# Minibinder design against a bacterial gamma carbonic anhydrase family protein

The starting design is a helical, 77-residue minibinder set against the strands, loops and a helix of a bacterial gamma carbonic anhydrase family protein. All structures here are modeled, so every effect on binding is a prediction, not a measurement.

Target sequence: MQYSVAPFKGVWPQVEESVFLADGVRILGDVIIAQSANIWFNSVVRGDENAIRIGRFTNIQDNTTIHVQDTHSCTVGDYVTVGHNALLHGCRIANNCIIGMGSVIMNGVEIGENCIVGARSLITENKVIPPNSLVVGSPARVIRKLEPEQIEEIRESALHYNKLAIEYINYRKNV

Starting binder: MSAEEELFERLREAAASGDERRIREAIDFMLKNMPPSQKGFFERSNFRSPEEKDEIVAALASGDEDALLIMEAFLPH

The two are predicted to dock like this:
């Protein structure tokens, strides 16, 4: 099943040419996806009630849902890794973060730059996470500050996924 | 199940046993099977000293779920 990019009430998603969309992805409505982002199998990005913005070189891994409501848009910054089966709902995630697989990020949450959110974390409504934080748990809590070397590895994760996406694009062209 | 999921599942099973020896063996197995580029990051993030490693192993053996979550946060993504 191929991906779909569809309008809602006349508003079309804007997806940069370099973006990789895997099979089963559904992009709807007021969505902007920037250069070299990559959206993996069966993820849903539904901008029907508010805006969704996804930054450069950001990967949204398999089966992730990004949704919004009239009071809360969703922004995901540059060089962000969003692991498999995540739920991002009406939140703001700054640049260079990892959102571990299976995490749920609720309305009004703000995550600062350079954070690692551990797998299966629940970040409850309106929580504000300082930059450079390691965050785990359900409900989530800040454990400690990340070291510069750990922060650099977050960038490498995004770059790794970009390279992988390019391989998929090239495979698709040759089949 | 992915290779990364299998490695971590071995660690979960060892932690559930409460046996520090089994836990150390599971950690060693995981490190042996990680790509070299990822092994360093995982080690530096979790085992900055032998004392910290001992504390983490003891926490895992006692059923500390936060210790598992913290270690998982630094696995390859």

On binder helix 5, L69, I70 and F74 cover target I116, L134, V136, I143 and L146, while D66 and E72 form salt bridges with target R141 and R120. From helix 3, F41 lies against target Q150 and E153, and S45 hydrogen-bonds to Q150. The terminal H77 rests on target I98. Every substitution below is in the binder, and the starting design is the first lead.

## Trial 1: F41→Y, E72→M

The modeled complex suggests that F41→Y with E72→M leaves binding about unchanged. Tyrosine keeps the ring against target Q150 and E153 and also reaches E149. Methionine gives up the R120 salt bridge and the contact with target A119. The effects may be small or may cancel, and the lead stays.

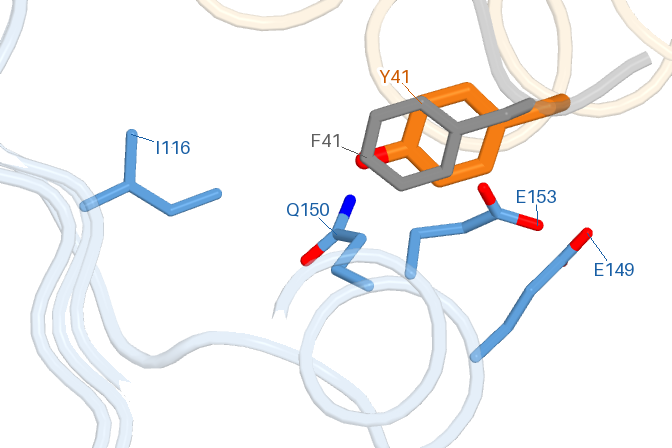
F41→Y near target E149, Q150 and E153, with the old side chain gray, the new one orange and target residues blue. Only one of the repeated predictions is pictured each time, with dashes for its possible hydrogen bonds; only those that persist from model to model count as bonds in the text.

## Trial 2: F41→A, S45→A, D66→P

The combined F41→A, S45→A and D66→P change is predicted to hurt binding badly. No reliable pose emerges. The alanines remove the ring and hydroxyl that meet target Q150, while proline cannot pair with R141 and may distort helix 5. Any of these could be responsible.

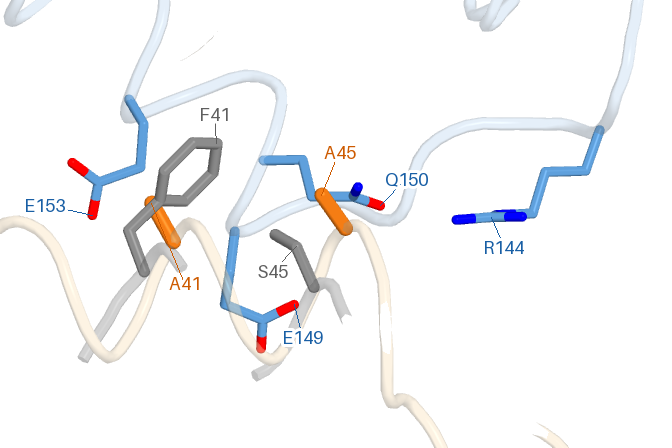
F41→A and S45→A near target R144, E149, Q150 and E153.

## Trial 3: D66→Q, I70→V

The binder is changed by D66→Q and I70→V, and predicted binding improves. Position 66 trades its salt bridge with target R141 for packing against I143. The smaller valine keeps L134 and I143 and adds V136. Helix 5 may sit more snugly on these hydrophobic strand residues, though neither substitution is tested alone. Both enter the current lead.

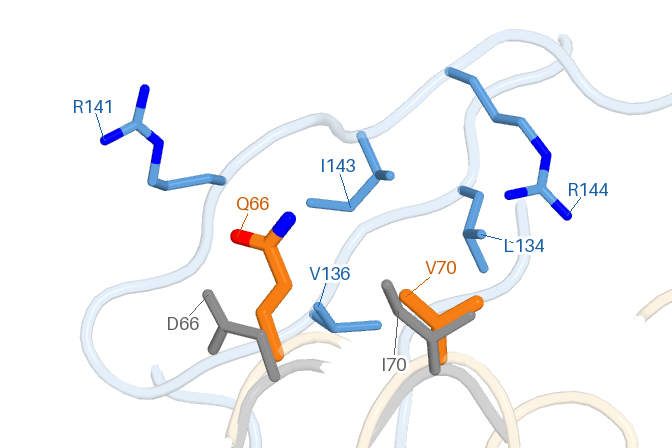
I70→V and D66→Q near target L134, V136, R141, I143 and R144.

## Trial 4: H77→W

Introducing H77→W raises the predicted affinity. Histidine packs only against target I98, whereas tryptophan also reaches I116, E153, I154 and S157. The backbone hydrogen bonds to target Q61 and Y161 persist. The larger ring probably fills partly hydrophobic space that histidine leaves open, and W77 is carried forward.

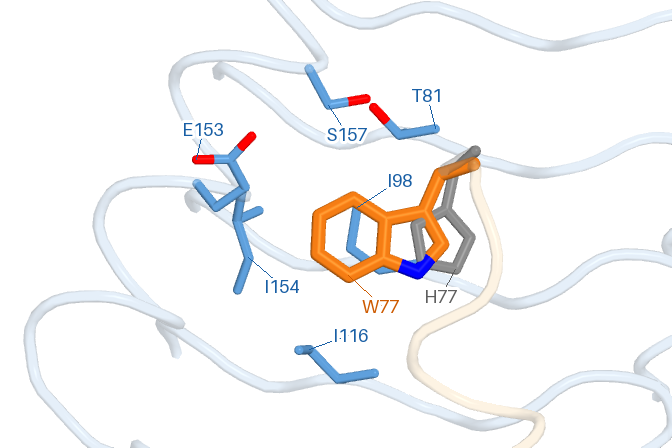
H77→W among target T81, I98, I116, E153, I154 and S157.

## Trial 5: E5→Y, R48→T, V70→L

Our model suggests that E5→Y, R48→T and V70→L together greatly hinder recognition of the target. The binder cannot be placed with confidence. In the current lead, E5 grazes target M101, R48 pairs with E147 while lying near the like-charged R144, and V70 contacts L134 and I143. A lost salt bridge or an ill-fitting leucine is plausible, but the causes cannot be separated.

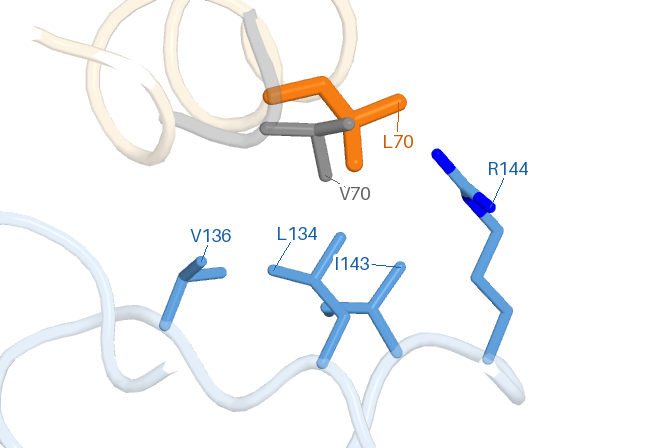
V70→L near target L134, V136, I143 and R144.

## Trial 6: M30→A

M30→A versus the current lead: weaker predicted binding. Neither side chain at this helix 2 position makes lasting contact with the target. Elsewhere, binder R12 gains packing on target R120, but W77 loses I116 and E153. The effect is presumably indirect, perhaps through the binder's internal packing.

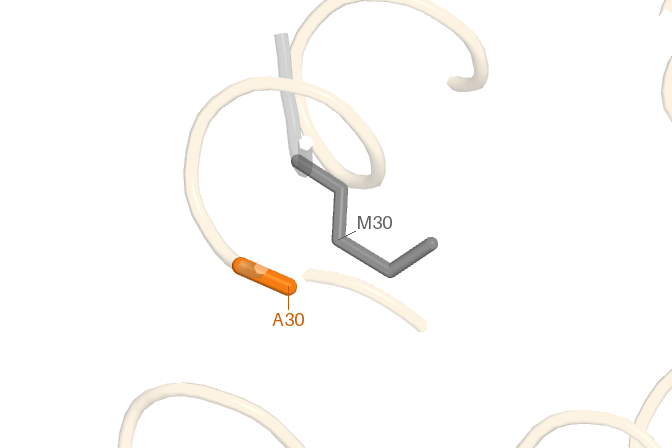
M30→A, with no target residue close enough to draw.

## Trial 7: E5→H, L69→M, V70→M

The modeled complex suggests that E5→H, L69→M and V70→M loosen binding sharply. The pose becomes uncertain. L69 and V70 normally cover target V136, L134 and I143, and flexible methionines may fit there less well than branched side chains. A contribution from H5, replacing a light touch on target M101, cannot be excluded.

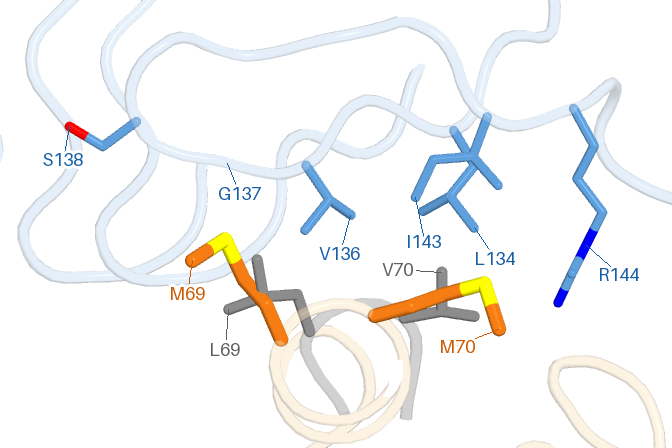
V70→M and L69→M near target L134, V136, I143 and R144.

## Trial 8: Q66→N, L69→Q, F74→T

The Q66→N, L69→Q and F74→T change is expected to hurt binding severely. No dependable complex results. The original residues contact target I143, V136, and the I116 and L134 patch, respectively. Shorter or more polar replacements probably leave this hydrophobic surface poorly covered.

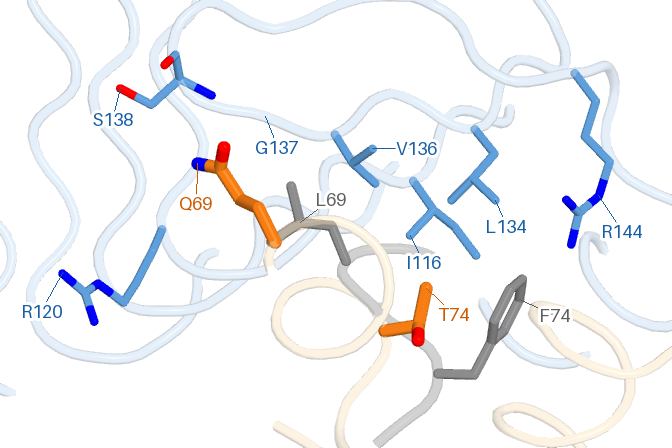
L69→Q and F74→T near target I116, L134, V136 and R144.

## Trial 9: F41→N

The binder is changed by F41→N alone, and a large predicted impairment follows. The model no longer settles on a pose. Although target Q150 and E153 are polar, their side-chain carbons offer a packing surface, which a broad ring likely covers better than a small amide.

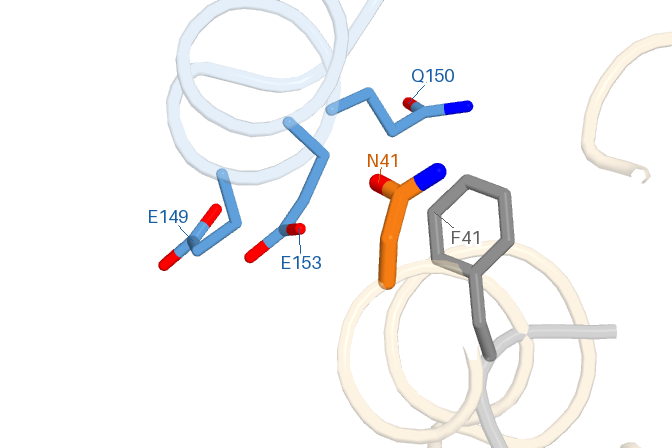
F41→N near target E149, Q150 and E153.

## Trial 10: E5→Y, F41→Y, R48→Q

Introducing E5→Y, F41→Y and R48→Q greatly lowers the predicted affinity. Y5 packs against target M101 and Y41 adds E149, but Q48 loses the E147 salt bridge. Binder W77 also loses its hydrogen bond to Q61 and its packing on I116 and E153. Since Y41 is tolerated in trial 1, suspicion leans toward the other substitutions, although the background differs.

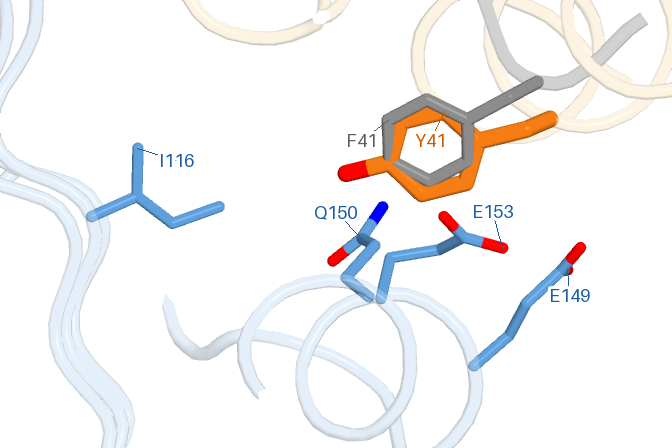
F41→Y near target I116, E149, Q150 and E153.

## Trial 11: A73→E

Our model suggests that A73→E strongly hinders recognition. It yields no trustworthy pose. This helix 5 alanine lightly touches target I116, G118, L134 and V136. Glutamate would probably crowd that space and bury a charge among nonpolar residues, so even a position with faint contacts can be restrictive.

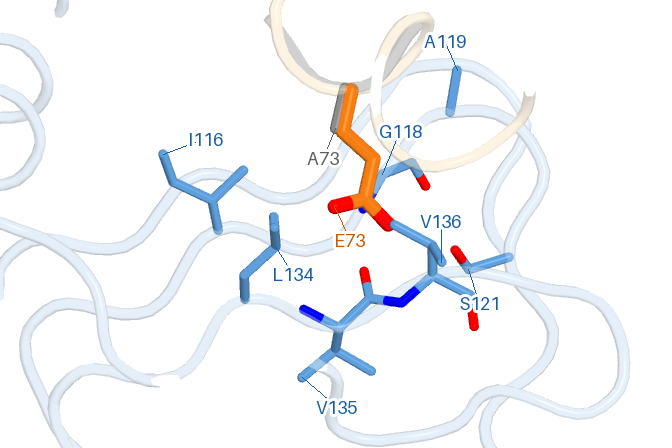
A73→E laid onto the earlier design's pose, near target I116, G118, L134 and V136.

## Trial 12: F41→M, Q66→M, V70→Y

F41→M, Q66→M and V70→Y versus the current lead: much weaker predicted binding. The binder's placement is unresolved. Methionine removes the ring from target Q150 and E153, and tyrosine may be too bulky beside L134 and I143. The effect of M66, replacing another I143 contact, cannot be separated from these.

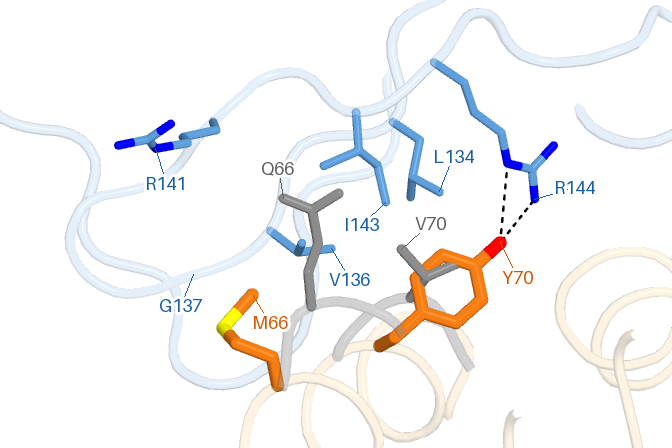
V70→Y and Q66→M near target L134, V136, R141 and I143.

## Trial 13: R12→N, M30→A, E72→Q

The modeled complex suggests that R12→N, M30→A and E72→Q tighten binding. N12 removes a positive charge near target R120, which now packs against binder F8 and forms a salt bridge with binder E9. E72 only brushes target A119 in the preceding lead, and neither Q72 nor A30 makes a persistent contact.

Relief of repulsion may let helix 1 settle against R120. M30→A is unfavorable alone, so the gain probably comes from its companions or the combination. All three enter the current lead.

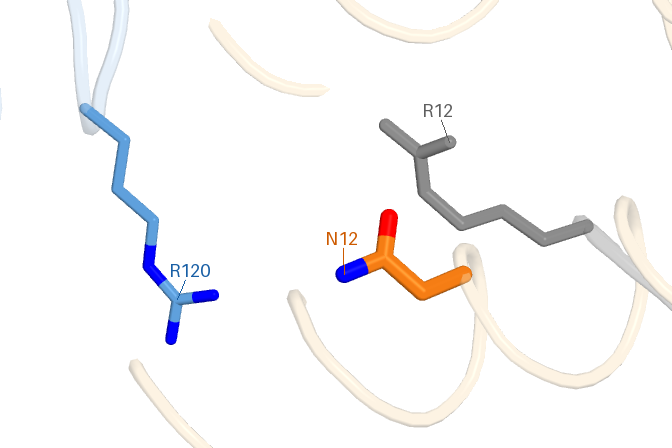
R12→N beside target R120.

## Trial 14: F41→M, R44→Q, L69→V

The F41→M, R44→Q and L69→V change is predicted to hurt binding greatly. No convincing pose is found. Helix 3 gives up both its ring against target Q150 and E153 and the charge that pairs with E149. Valine may also fall short of target V136, so the blame cannot be assigned.

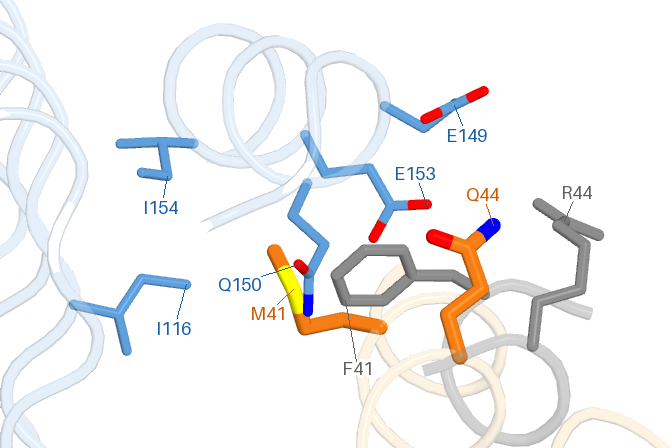
F41→M and R44→Q near target E149, Q150, E153 and I154.

## Trial 15: F41→H

The binder is changed by F41→H, and predicted binding falls steeply. Histidine contacts target E149 and hydrogen-bonds to E153, and binder S45 gains a backbone hydrogen bond to R144. However, position 41 no longer packs against Q150. The new polar contacts apparently cannot replace a larger, more hydrophobic ring.

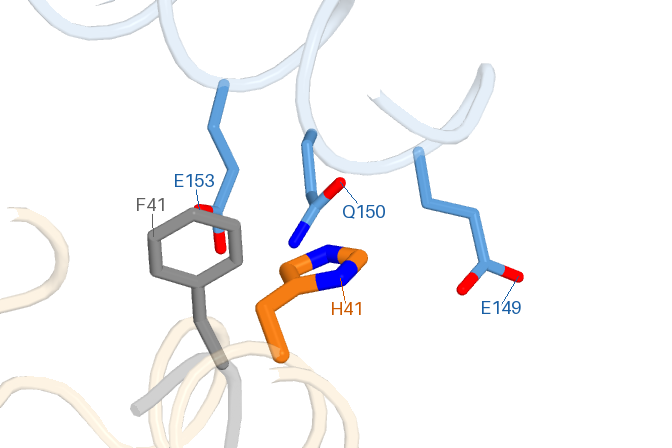
F41→H near target E149, Q150 and E153.

## Trial 16: F74→D

Introducing F74→D drastically lowers the predicted affinity. The model offers no credible binding position. F74 nests among target I116, L134, L146 and Q150, and aspartate likely both sacrifices that packing and puts a charge in a mostly hydrophobic site.

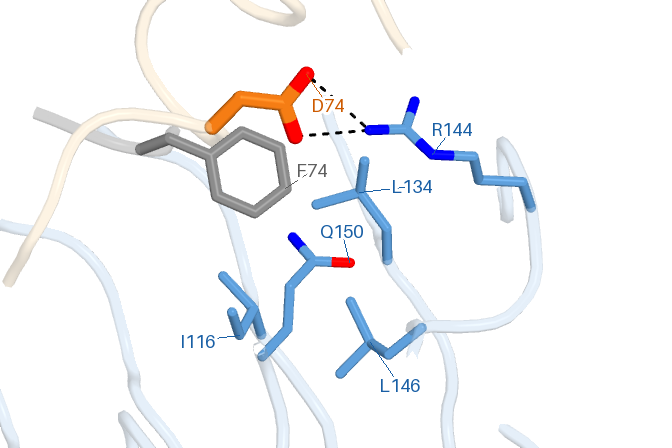
F74→D near target I116, L134, L146 and Q150.

## Trial 17: F41→I, Q66→N

Our model suggests that F41→I with Q66→N severely hinders recognition. The complex is again poorly defined. Isoleucine is hydrophobic but lacks a flat face for target Q150 and E153, while asparagine may be too short to reach I143. Either could account for the loss.

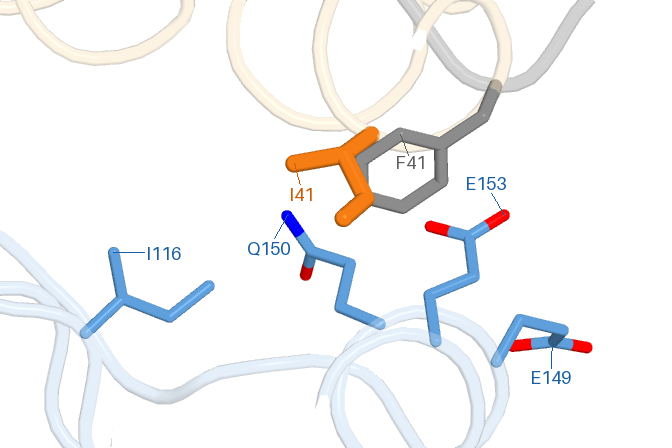
F41→I near target I116, E149, Q150 and E153.

## The final design

The best design comes from trial 13 and carries R12→N, M30→A, D66→Q, I70→V, E72→Q and H77→W. It is predicted to bind far better than the start, with a confidently modeled interface.

Final binder: MSAEEELFERLNEAAASGDERRIREAIDFALKNMPPSQKGFFERSNFRSPEEKDEIVAALASGDEQALLVMQAFLPW

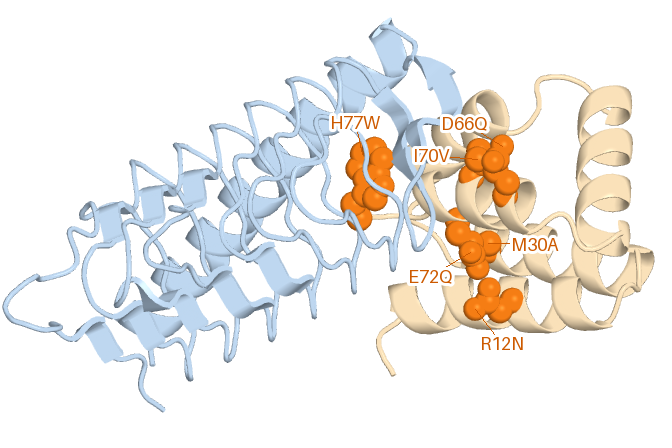
The final complex, with the target pale blue, the binder pale orange and side chains that differ from the start as orange spheres.

## What this target wants

The predictions favor close, nonpolar coverage of target I116, L134, V136, I143 and L146 by binder helix 5. F74 fills the mostly hydrophobic site, L69 and V70 cover the strands, Q66 rests on I143, and A73 stays small. Acidic residues at 73 or 74 fare very poorly. Bulkier residues at 70 also look risky, though they appear only alongside other substitutions.

Two more aromatic residues carry the interface. Tryptophan at binder position 77 spans target I98, I116 and the adjacent helix while keeping backbone hydrogen bonds to Q61 and Y161. Position 41 favors phenylalanine, or possibly tyrosine, against target Q150 and E153. Asparagine and histidine are disfavored there, and no variant with a nonaromatic replacement holds up.

Around this core, the models favor complementary polar groups: binder R44 with target E149, S45 with Q150, and E9 with R120, beside F8 on target M101, A119 and R120. On the evidence of one combined trial, they also favor avoiding a positive charge at binder position 12, next to target R120.